How does an antibody hold a loop that mixes greasy and charged groups? That is the problem posed by this site on 50S ribosomal protein L17 from an Elusimicrobiota bacterium. Two prolines, a phenylalanine and a cysteine share one short stretch with arginine, aspartate and glutamine, beside a surface of helix and strand. All the structures and binding effects we discuss are computed, not measured.

Here is the target: MIKTYARRKLGVRPAHRRMMLRQLATHLVQHERITTTTPRAKELKAYVERMISTLKNLDNPALLARATSRWLAPNGLKAEKKFRDTVLPRYKARNGGYLRVLALPPRFCDQAKLSRIEFLS

And here is our starting antibody Fv: VH: EVQLLESGPELVRLGASVKVSCKASGYNIADYAMYWVKQSHGKSLEWIGYILLKKDIISYNQKFKGKATLTVDKSSSTAFMHLNSLTSEDSAVYYCARGGVEPGKGKIRAYWGQGTSVTVSS VL: DIVMTQAAPSVPVTPGESVSISCRSSKSLLDYDGDNQLYWFLQRPGQSPQLLIYRASNRASGVPDRFSGSGSGTAFTLRISKVEAEDVGVYYCMQDLESPSTFGGGTKLDVK

Predicted structure:
């Protein structure tokens, strides 16, 4: 019984991490490159590359729109349109290698390890 | 206790070079970026660059590329900044600095050397 | 580079009074993680800089609660309540959003 409760509580942590990734993905799509901490940038790279690979061959526009909204933040309508109209077509013929993560200087005050994550052209 | 102790004041001739040292104690110097900062008399602070030995990273503010060279000697726990081809505009106080989060409190504390005065005479 | 501006080069104050020091940036300092990467330092006469406020509003370790920071985006304020004689020095704002980090010109607190 105790193990069952612990397993259910593990879902709360993944939901918070998913919302962080959705928000960061929305910023990445909108701006084409962003800066965040290196651990977050690496997670975001995997997340957005999975998003592109999953969605690039979904030909039905209504299904694509609904699926896109689940990967991005709820207020990301401009980013959803840009993803469908600009980002996905760019990578239609490519299998993998959509993003790169570049190390940046650490922040002085907190020594945060920073990276720039950006779309490859 | 983290402490940064810089070398003493330097009076140097125009066109010469100087090497400022920063001895770190209370932590492993290789694990944190060491930043260098310039403060000209009566003026604000400018970042020169940083060195992070553990990742083999050295980065310079573009303004100081070619002027400053940063190194670290892990065995003596000492960071160095070498300034070449000195002009009167290089006369300043130079600081080494390290940031970080205090263990167990989540609050940030920055650590600064006491500053090294470099005076370039003609 | 992000330009940091402190419009007042000096502010006179009497011990026991409160004072505010302003800082503006040429670009929003709000990062994609939701933090304003704005920092306040005090440099007392003959001393190295001391961190007072990190990420716009958080007091660094050992800093008295009479110091507080506020603001977001491009406009920030450091407030010092009940100024003491030991608060004399130059106050700098600094952005740590983009490399190279840049400082404001400083505001001298002239405690009478």
């Amino acid at each position: 019984m105790i193990k069952t409760y612990a397993r259910r509580k593990l879902g709360v942590r993944p939901a918070h991490r998913r919302m962080m990734l959705r928000q960061l993905a929305t910023h990445l799509v909108q701006h084409e490159r962003i800066t965040t901490t290196t651990p977050r940038a690496k997670e975001l790279k995997a997340y957005v590359e999975r998003m592109i690979s999953t969605l690039k061959n979904l030909d039905n526009p209504a299904l694509l729109a609904r699926a896109t909204s689940r990967w991005l933040a709820p207020n990301g309508l401009k980013a959803e349109k840009k993803f469908r109209d600009t980002v996905l077509p760019r990578y239609k013929a490519r299998n993998g290698g959509y993003l790169r993560v570049l190390a940046l200087p650490p922040r002085f005050c907190d020594q945060a390890k920073l990276s720039r994550i950006e779309f490859l052209s | 206790e983290v402490q940064l102790l810089e070398s003493g004041p330097e009076l140097v001739r125009l066109g010469a070079s100087v090497k400022v040292s920063c001895k770190a104690s209370g932590y492993n110097i290789a694990d944190y970026a060491m930043y260098w900062v310039k403060q000209s008399h009566g003026k604000s602070l400018e970042w020169i660059g940083y060195i992070l030995l553990k990742k083999d990273i050295i980065s310079y503010n573009q303004k100081f590329k070619g002027k400053a060279t940063l190194t670290v000697d892990k065995s003596s726990s000492t960071a160095f900044m070498h300034l070449n081809s000195l002009t009167s505009e290089d006369s300043a106080v130079y600081y080494c600095a390290r940031g970080g989060v205090e263990p167990g409190k989540g609050k940030i504390r920055a650590y600064w050397g006491q500053g090294t005065s470099v005076t370039v005479s003609s | 580079d992000i330009v940091m501006t402190q419009a007042a080069p000096s502010v006179p104050v009497t011990p026991g009074e409160s004072v505010s020091i302003s800082c503006r940036s040429s670009k929003s300092l709000l990062d994609y993680d939701g933090d304003n990467q704005l920092y306040w330092f005090l440099q007392r006469p003959g001393q190295s800089p001391q961190l007072l406020i990190y990420r716009a509003s958080n007091r660094a370790s050992g800093v008295p609660d009479r110091f507080s920071g506020s603001g977001s985006g491009t406009a920030f304020t450091l407030r010092i309540s009940k100024v003491e004689a030991e608060d004399v020095g130059v106050y700098y704002c600094m952005q740590d959003l983009e490399s190279p980090s840049t400082f404001g010109g400083g505001t001298k607190l002239d405690v009478k």

Binder residues carry HC or LC, for heavy or light chain, and are numbered sequentially along each. Residues without a prefix are the target's. We compare each round with the reference, the best design so far.

## Round 1: LC 39 and 99

We begin with LC Tyr39 to Leu and LC Ser99 to Gln. This variant is predicted to bind more strongly than the starting design and becomes the reference. The leucine keeps the tyrosine's contact with Cys109 and adds Phe108. The glutamine reaches Pro105, where the serine had no steady partner. Either could help, but we cannot divide the credit.

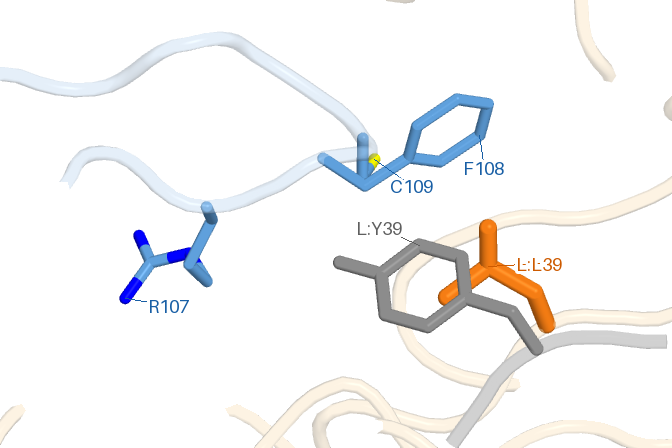
LC Tyr39 to Leu near Arg107, Phe108 and Cys109, with the old side chain gray, the new one orange and target residues blue. Throughout, dashed lines are the polar contacts of just the one model drawn; the text follows the consensus of the predictions, so the two can differ.

## Round 2: HC 35

With HC Tyr35 to Phe, the modelled complex seems more tightly bound, so we carry the mutation forward. The ring still lies against Phe108, while the hydrogen bonds to the Pro106 and Phe108 backbone disappear. Burying a hydroxyl means stripping away its water, and perhaps those bonds never repaid that cost.

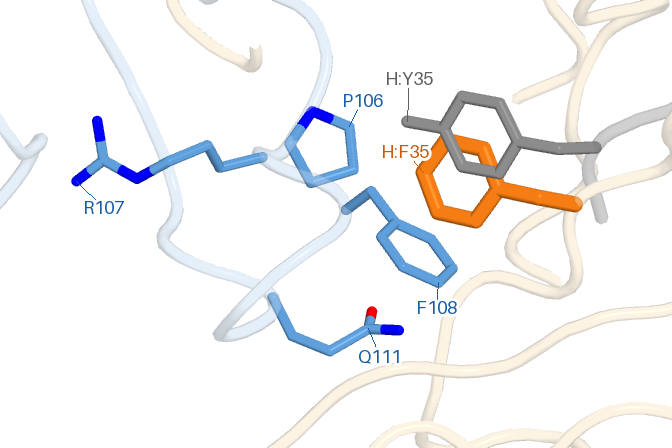
HC Tyr35 to Phe beside Pro106, Arg107, Phe108 and Gln111.

## Round 3: LC 32

Modelling suggests that LC Tyr32 to Leu costs a great deal of affinity, and the reference stands. The tyrosine rests on His27, His31 and Ile34; leucine trades His31 for Leu24. Nearby, LC Asp31 loses its salt bridge to Arg107, and LC Asp33 its hydrogen bond to Thr36. The broad ring probably helps position this whole binder loop.

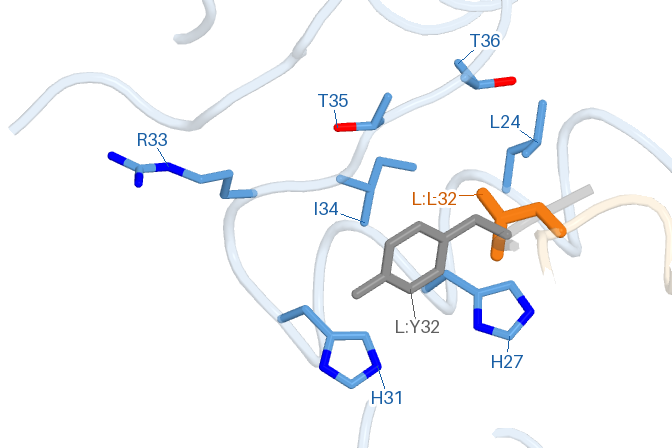
LC Tyr32 to Leu among target residues including Leu24, His27, His31 and Ile34.

## Round 4: HC 32

The HC Tyr32 to Trp variant is about equal to the reference in predicted binding, so we keep tyrosine. Both rings lean on Gln111, and the larger one finds no additional partner.

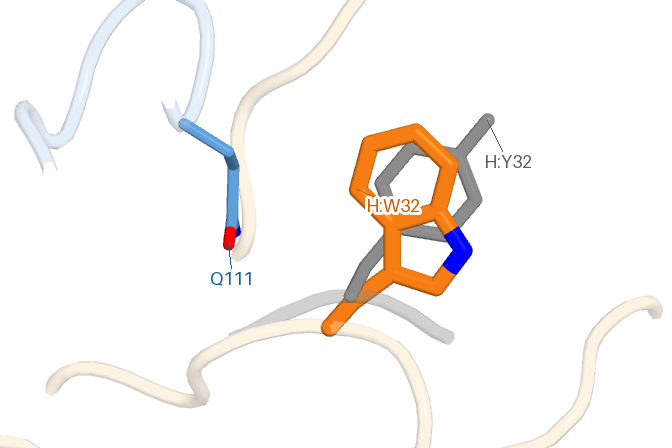
HC Tyr32 to Trp next to Gln111.

## Round 5: LC 37

Next is LC Gln37 to Lys, which is predicted to bind far less strongly and is set aside. Glutamine lies against Arg107. A positive charge there could repel the arginine, but the variant cannot be placed reliably on the target, so we have no contacts to check that idea against.

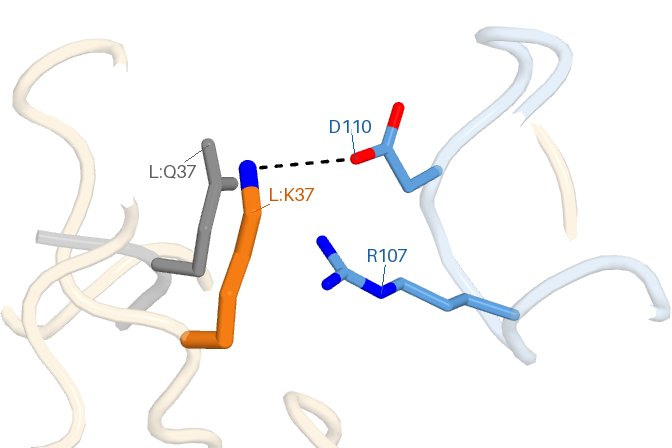
LC Gln37 to Lys with Arg107 and Asp110.

## Round 6: HC 110

With HC Ala110 to Val, the computed complex seems tighter, and we have a new reference. This side chain's contact shifts from Phe108 to Cys109. HC Trp112 and LC Met94 now meet Phe108, while LC Tyr54 leaves Cys109. A little more hydrophobic bulk plausibly fills out the pocket around these two target residues.

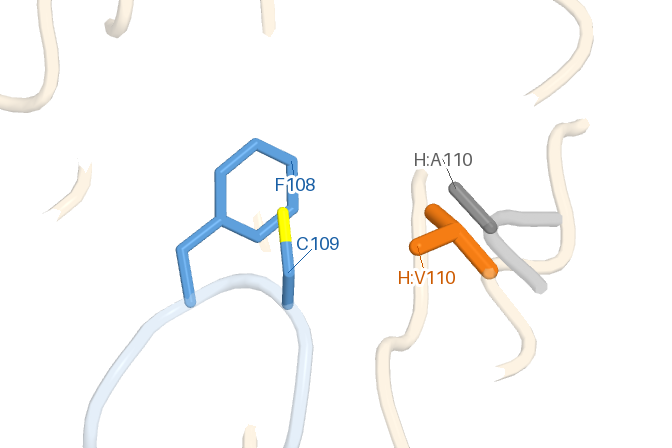
HC Ala110 to Val beside Phe108 and Cys109.

## Round 7: LC 31

On changing LC Asp31 to Leu, the binder loses much of its modelled affinity, so aspartate stays. In the current reference it only grazes Arg107, although it forms a salt bridge in the starting design. The variant has no dependable bound arrangement, leaving the size of the loss unexplained. The charge may matter at a distance, or aspartate may shape its own loop.

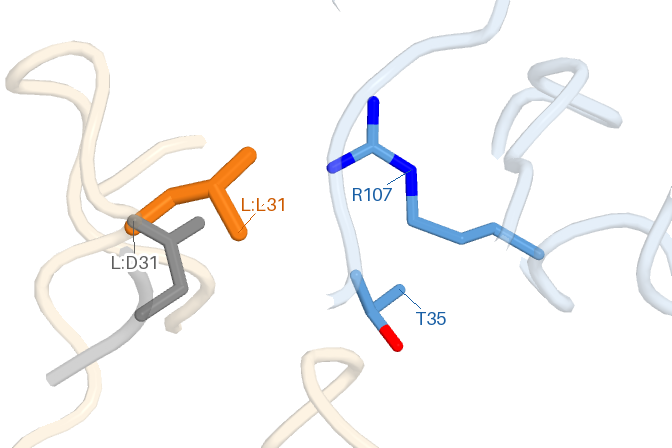
LC Asp31 to Leu near Thr35 and Arg107.

## Round 8: HC 50

The HC Tyr50 to Lys variant is a weaker predicted binder than the reference, and we leave it behind. Tyrosine covers Pro105 and Pro106. Lysine keeps Pro105 and hydrogen-bonds to the Pro106 backbone, while HC Ile57 and HC Ser59 also reach Pro105. These additions apparently fall short, perhaps because a positive charge is costly against the prolines.

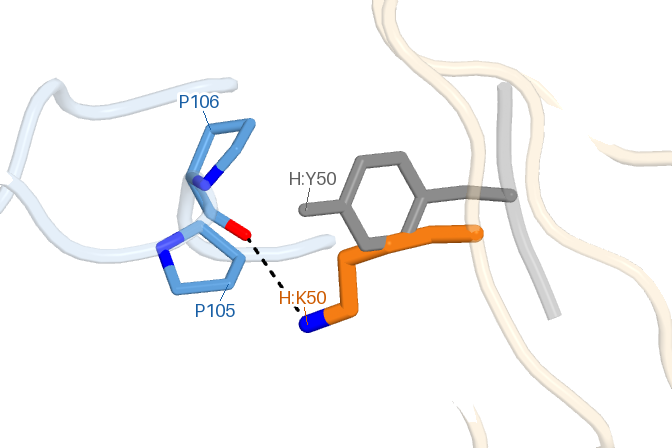
HC Tyr50 to Lys at Pro105 and Pro106.

## Round 9: HC 50

Now take HC Tyr50 to Asp. It is predicted to bind about as strongly as the reference, which we keep. Aspartate scarcely reaches Pro105, and LC Gln99 loses a hydrogen bond to the Pro106 backbone. However, HC Ala33 and HC Leu52 pick up Pro106, and HC Ile57 picks up Pro105. Neighbours seem able to cover for the ring, so its absence alone is unlikely to explain the lysine result.

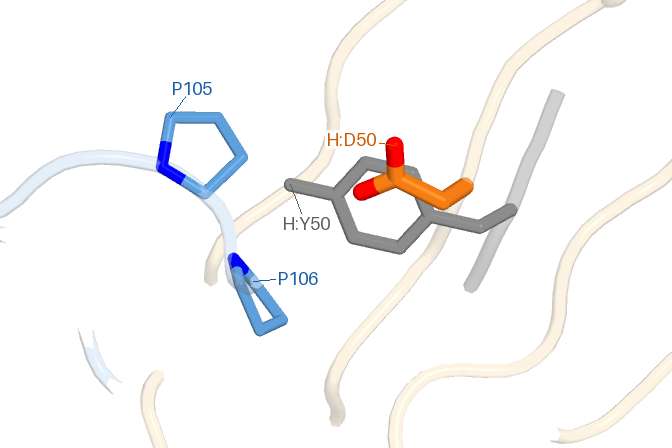
HC Tyr50 to Asp at Pro105 and Pro106.

## Round 10: HC 33

With HC Ala33 to Tyr, the predicted complex is more tightly bound, and this becomes the reference. The backbone hydrogen bond to Gln111 survives, and the new ring lies against both Pro106 and Gln111. Aromatic faces suit proline, which may be why this outweighs the loss of contacts from HC Val110 to Cys109, and from HC Trp112 and LC Met94 to Phe108.

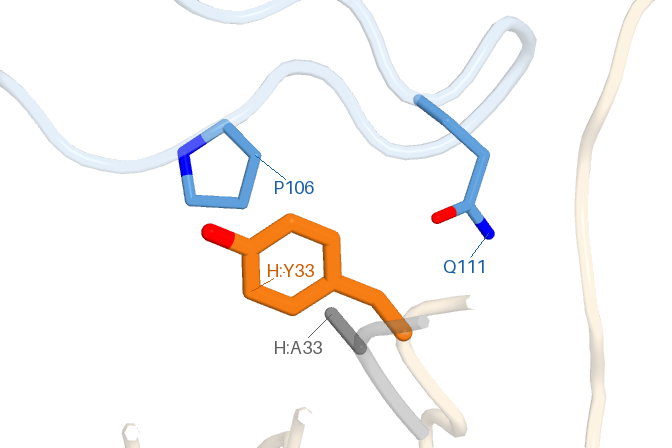
HC Ala33 to Tyr with Pro106 and Gln111.

## Round 11: HC 32 and 97

Here we combine HC Tyr32 to Met with HC Ala97 to Ser. Modelling suggests that the binder retains about the same affinity, and neither mutation is carried forward. Methionine takes over the contact with Gln111, and serine the one with Phe108. The pair is tolerated, though opposing effects could be cancelling.

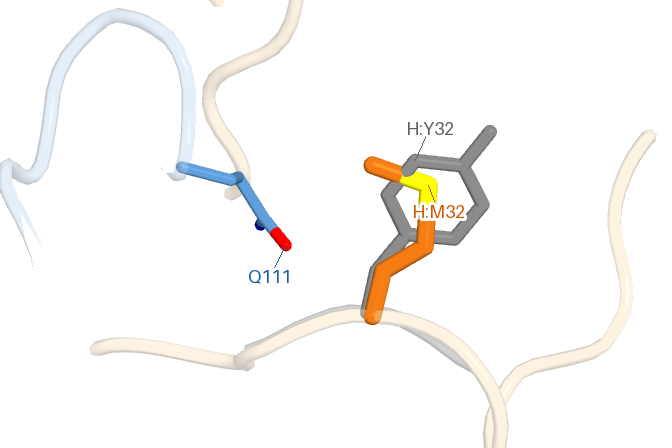
HC Tyr32 to Met next to Gln111.

## Round 12: LC 96

The LC Asp96 to Met variant is a far weaker binder by prediction, so the reference holds. Aspartate nestles against Arg107, Phe108 and Cys109, hydrogen-bonding to the backbone of the last two. Methionine contacts only Arg107, with a backbone hydrogen bond, and the surrounding packing rearranges. A carboxylate is well suited to accepting bonds from backbone NH groups, and methionine probably cannot replace that anchor.

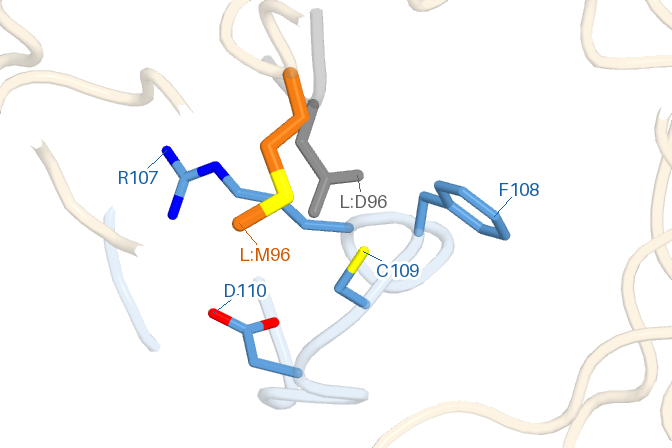
LC Asp96 to Met alongside Arg107, Phe108, Cys109 and Asp110.

## Round 13: HC 32

It seems from the model that HC Tyr32 to Phe binds about as strongly as the reference, so tyrosine remains. The contact with Gln111 persists without the hydroxyl. As with tryptophan and methionine, a sizeable side chain appears to be enough.

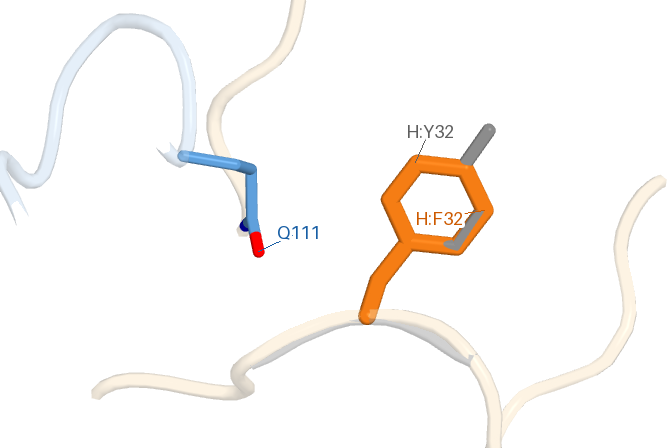
HC Tyr32 to Phe next to Gln111.

## Round 14: LC 37

With LC Gln37 to Asp, the modelled complex is much more loosely bound, and we keep glutamine. You might expect a salt bridge to Arg107, but the shorter aspartate hardly reaches it, and LC Asp96 loses its packing against Cys109. Both charges fare badly here, suggesting that glutamine's length and neutral amide are what fit.

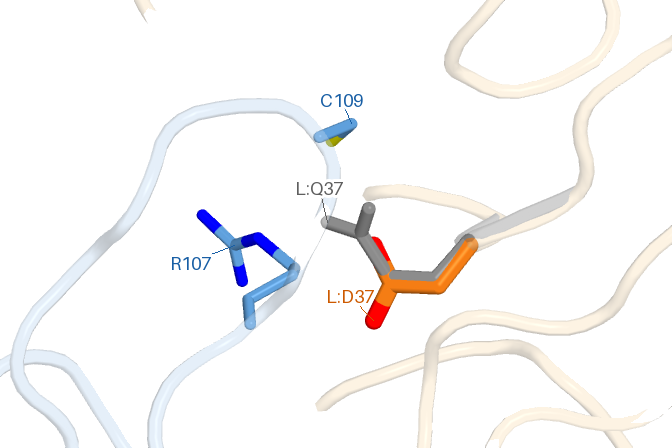
LC Gln37 to Asp near Arg107 and Cys109.

## What this target wants

The best design overall comes from round 10. It carries LC Leu39, LC Gln99, HC Phe35, HC Val110 and HC Tyr33, has a confidently modelled interface, and is predicted to bind far more strongly than the start.

Its sequence is: VH: EVQLLESGPELVRLGASVKVSCKASGYNIADYYMFWVKQSHGKSLEWIGYILLKKDIISYNQKFKGKATLTVDKSSSTAFMHLNSLTSEDSAVYYCARGGVEPGKGKIRVYWGQGTSVTVSS VL: DIVMTQAAPSVPVTPGESVSISCRSSKSLLDYDGDNQLLWFLQRPGQSPQLLIYRASNRASGVPDRFSGSGSGTAFTLRISKVEAEDVGVYYCMQDLEQPSTFGGGTKLDVK

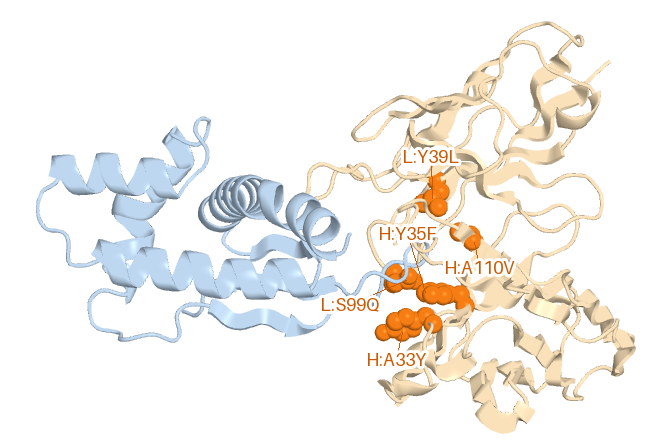
The whole final complex, with the target pale blue, the binder pale orange and side chains that differ from the start as orange spheres.

The predictions favor a hydrophobic pocket around Phe108 and Cys109, lined by HC Phe35 and HC Val110, with LC Leu39 supported only alongside LC Gln99. They favor aromatic rings at HC 33, over Pro106 and Gln111, and at LC 32, against the histidines and Ile34.

They also favor keeping specific polar groups: LC Asp96 on the target loop's backbone, and LC Gln37 and LC Asp31 near Arg107. HC 32 accepts several large side chains, and HC 50 takes tyrosine or aspartate. What they warn against is lysine at HC 50, either charge at LC 37, leucine in place of the LC 32 ring, and greasy replacements for LC Asp31 or LC Asp96.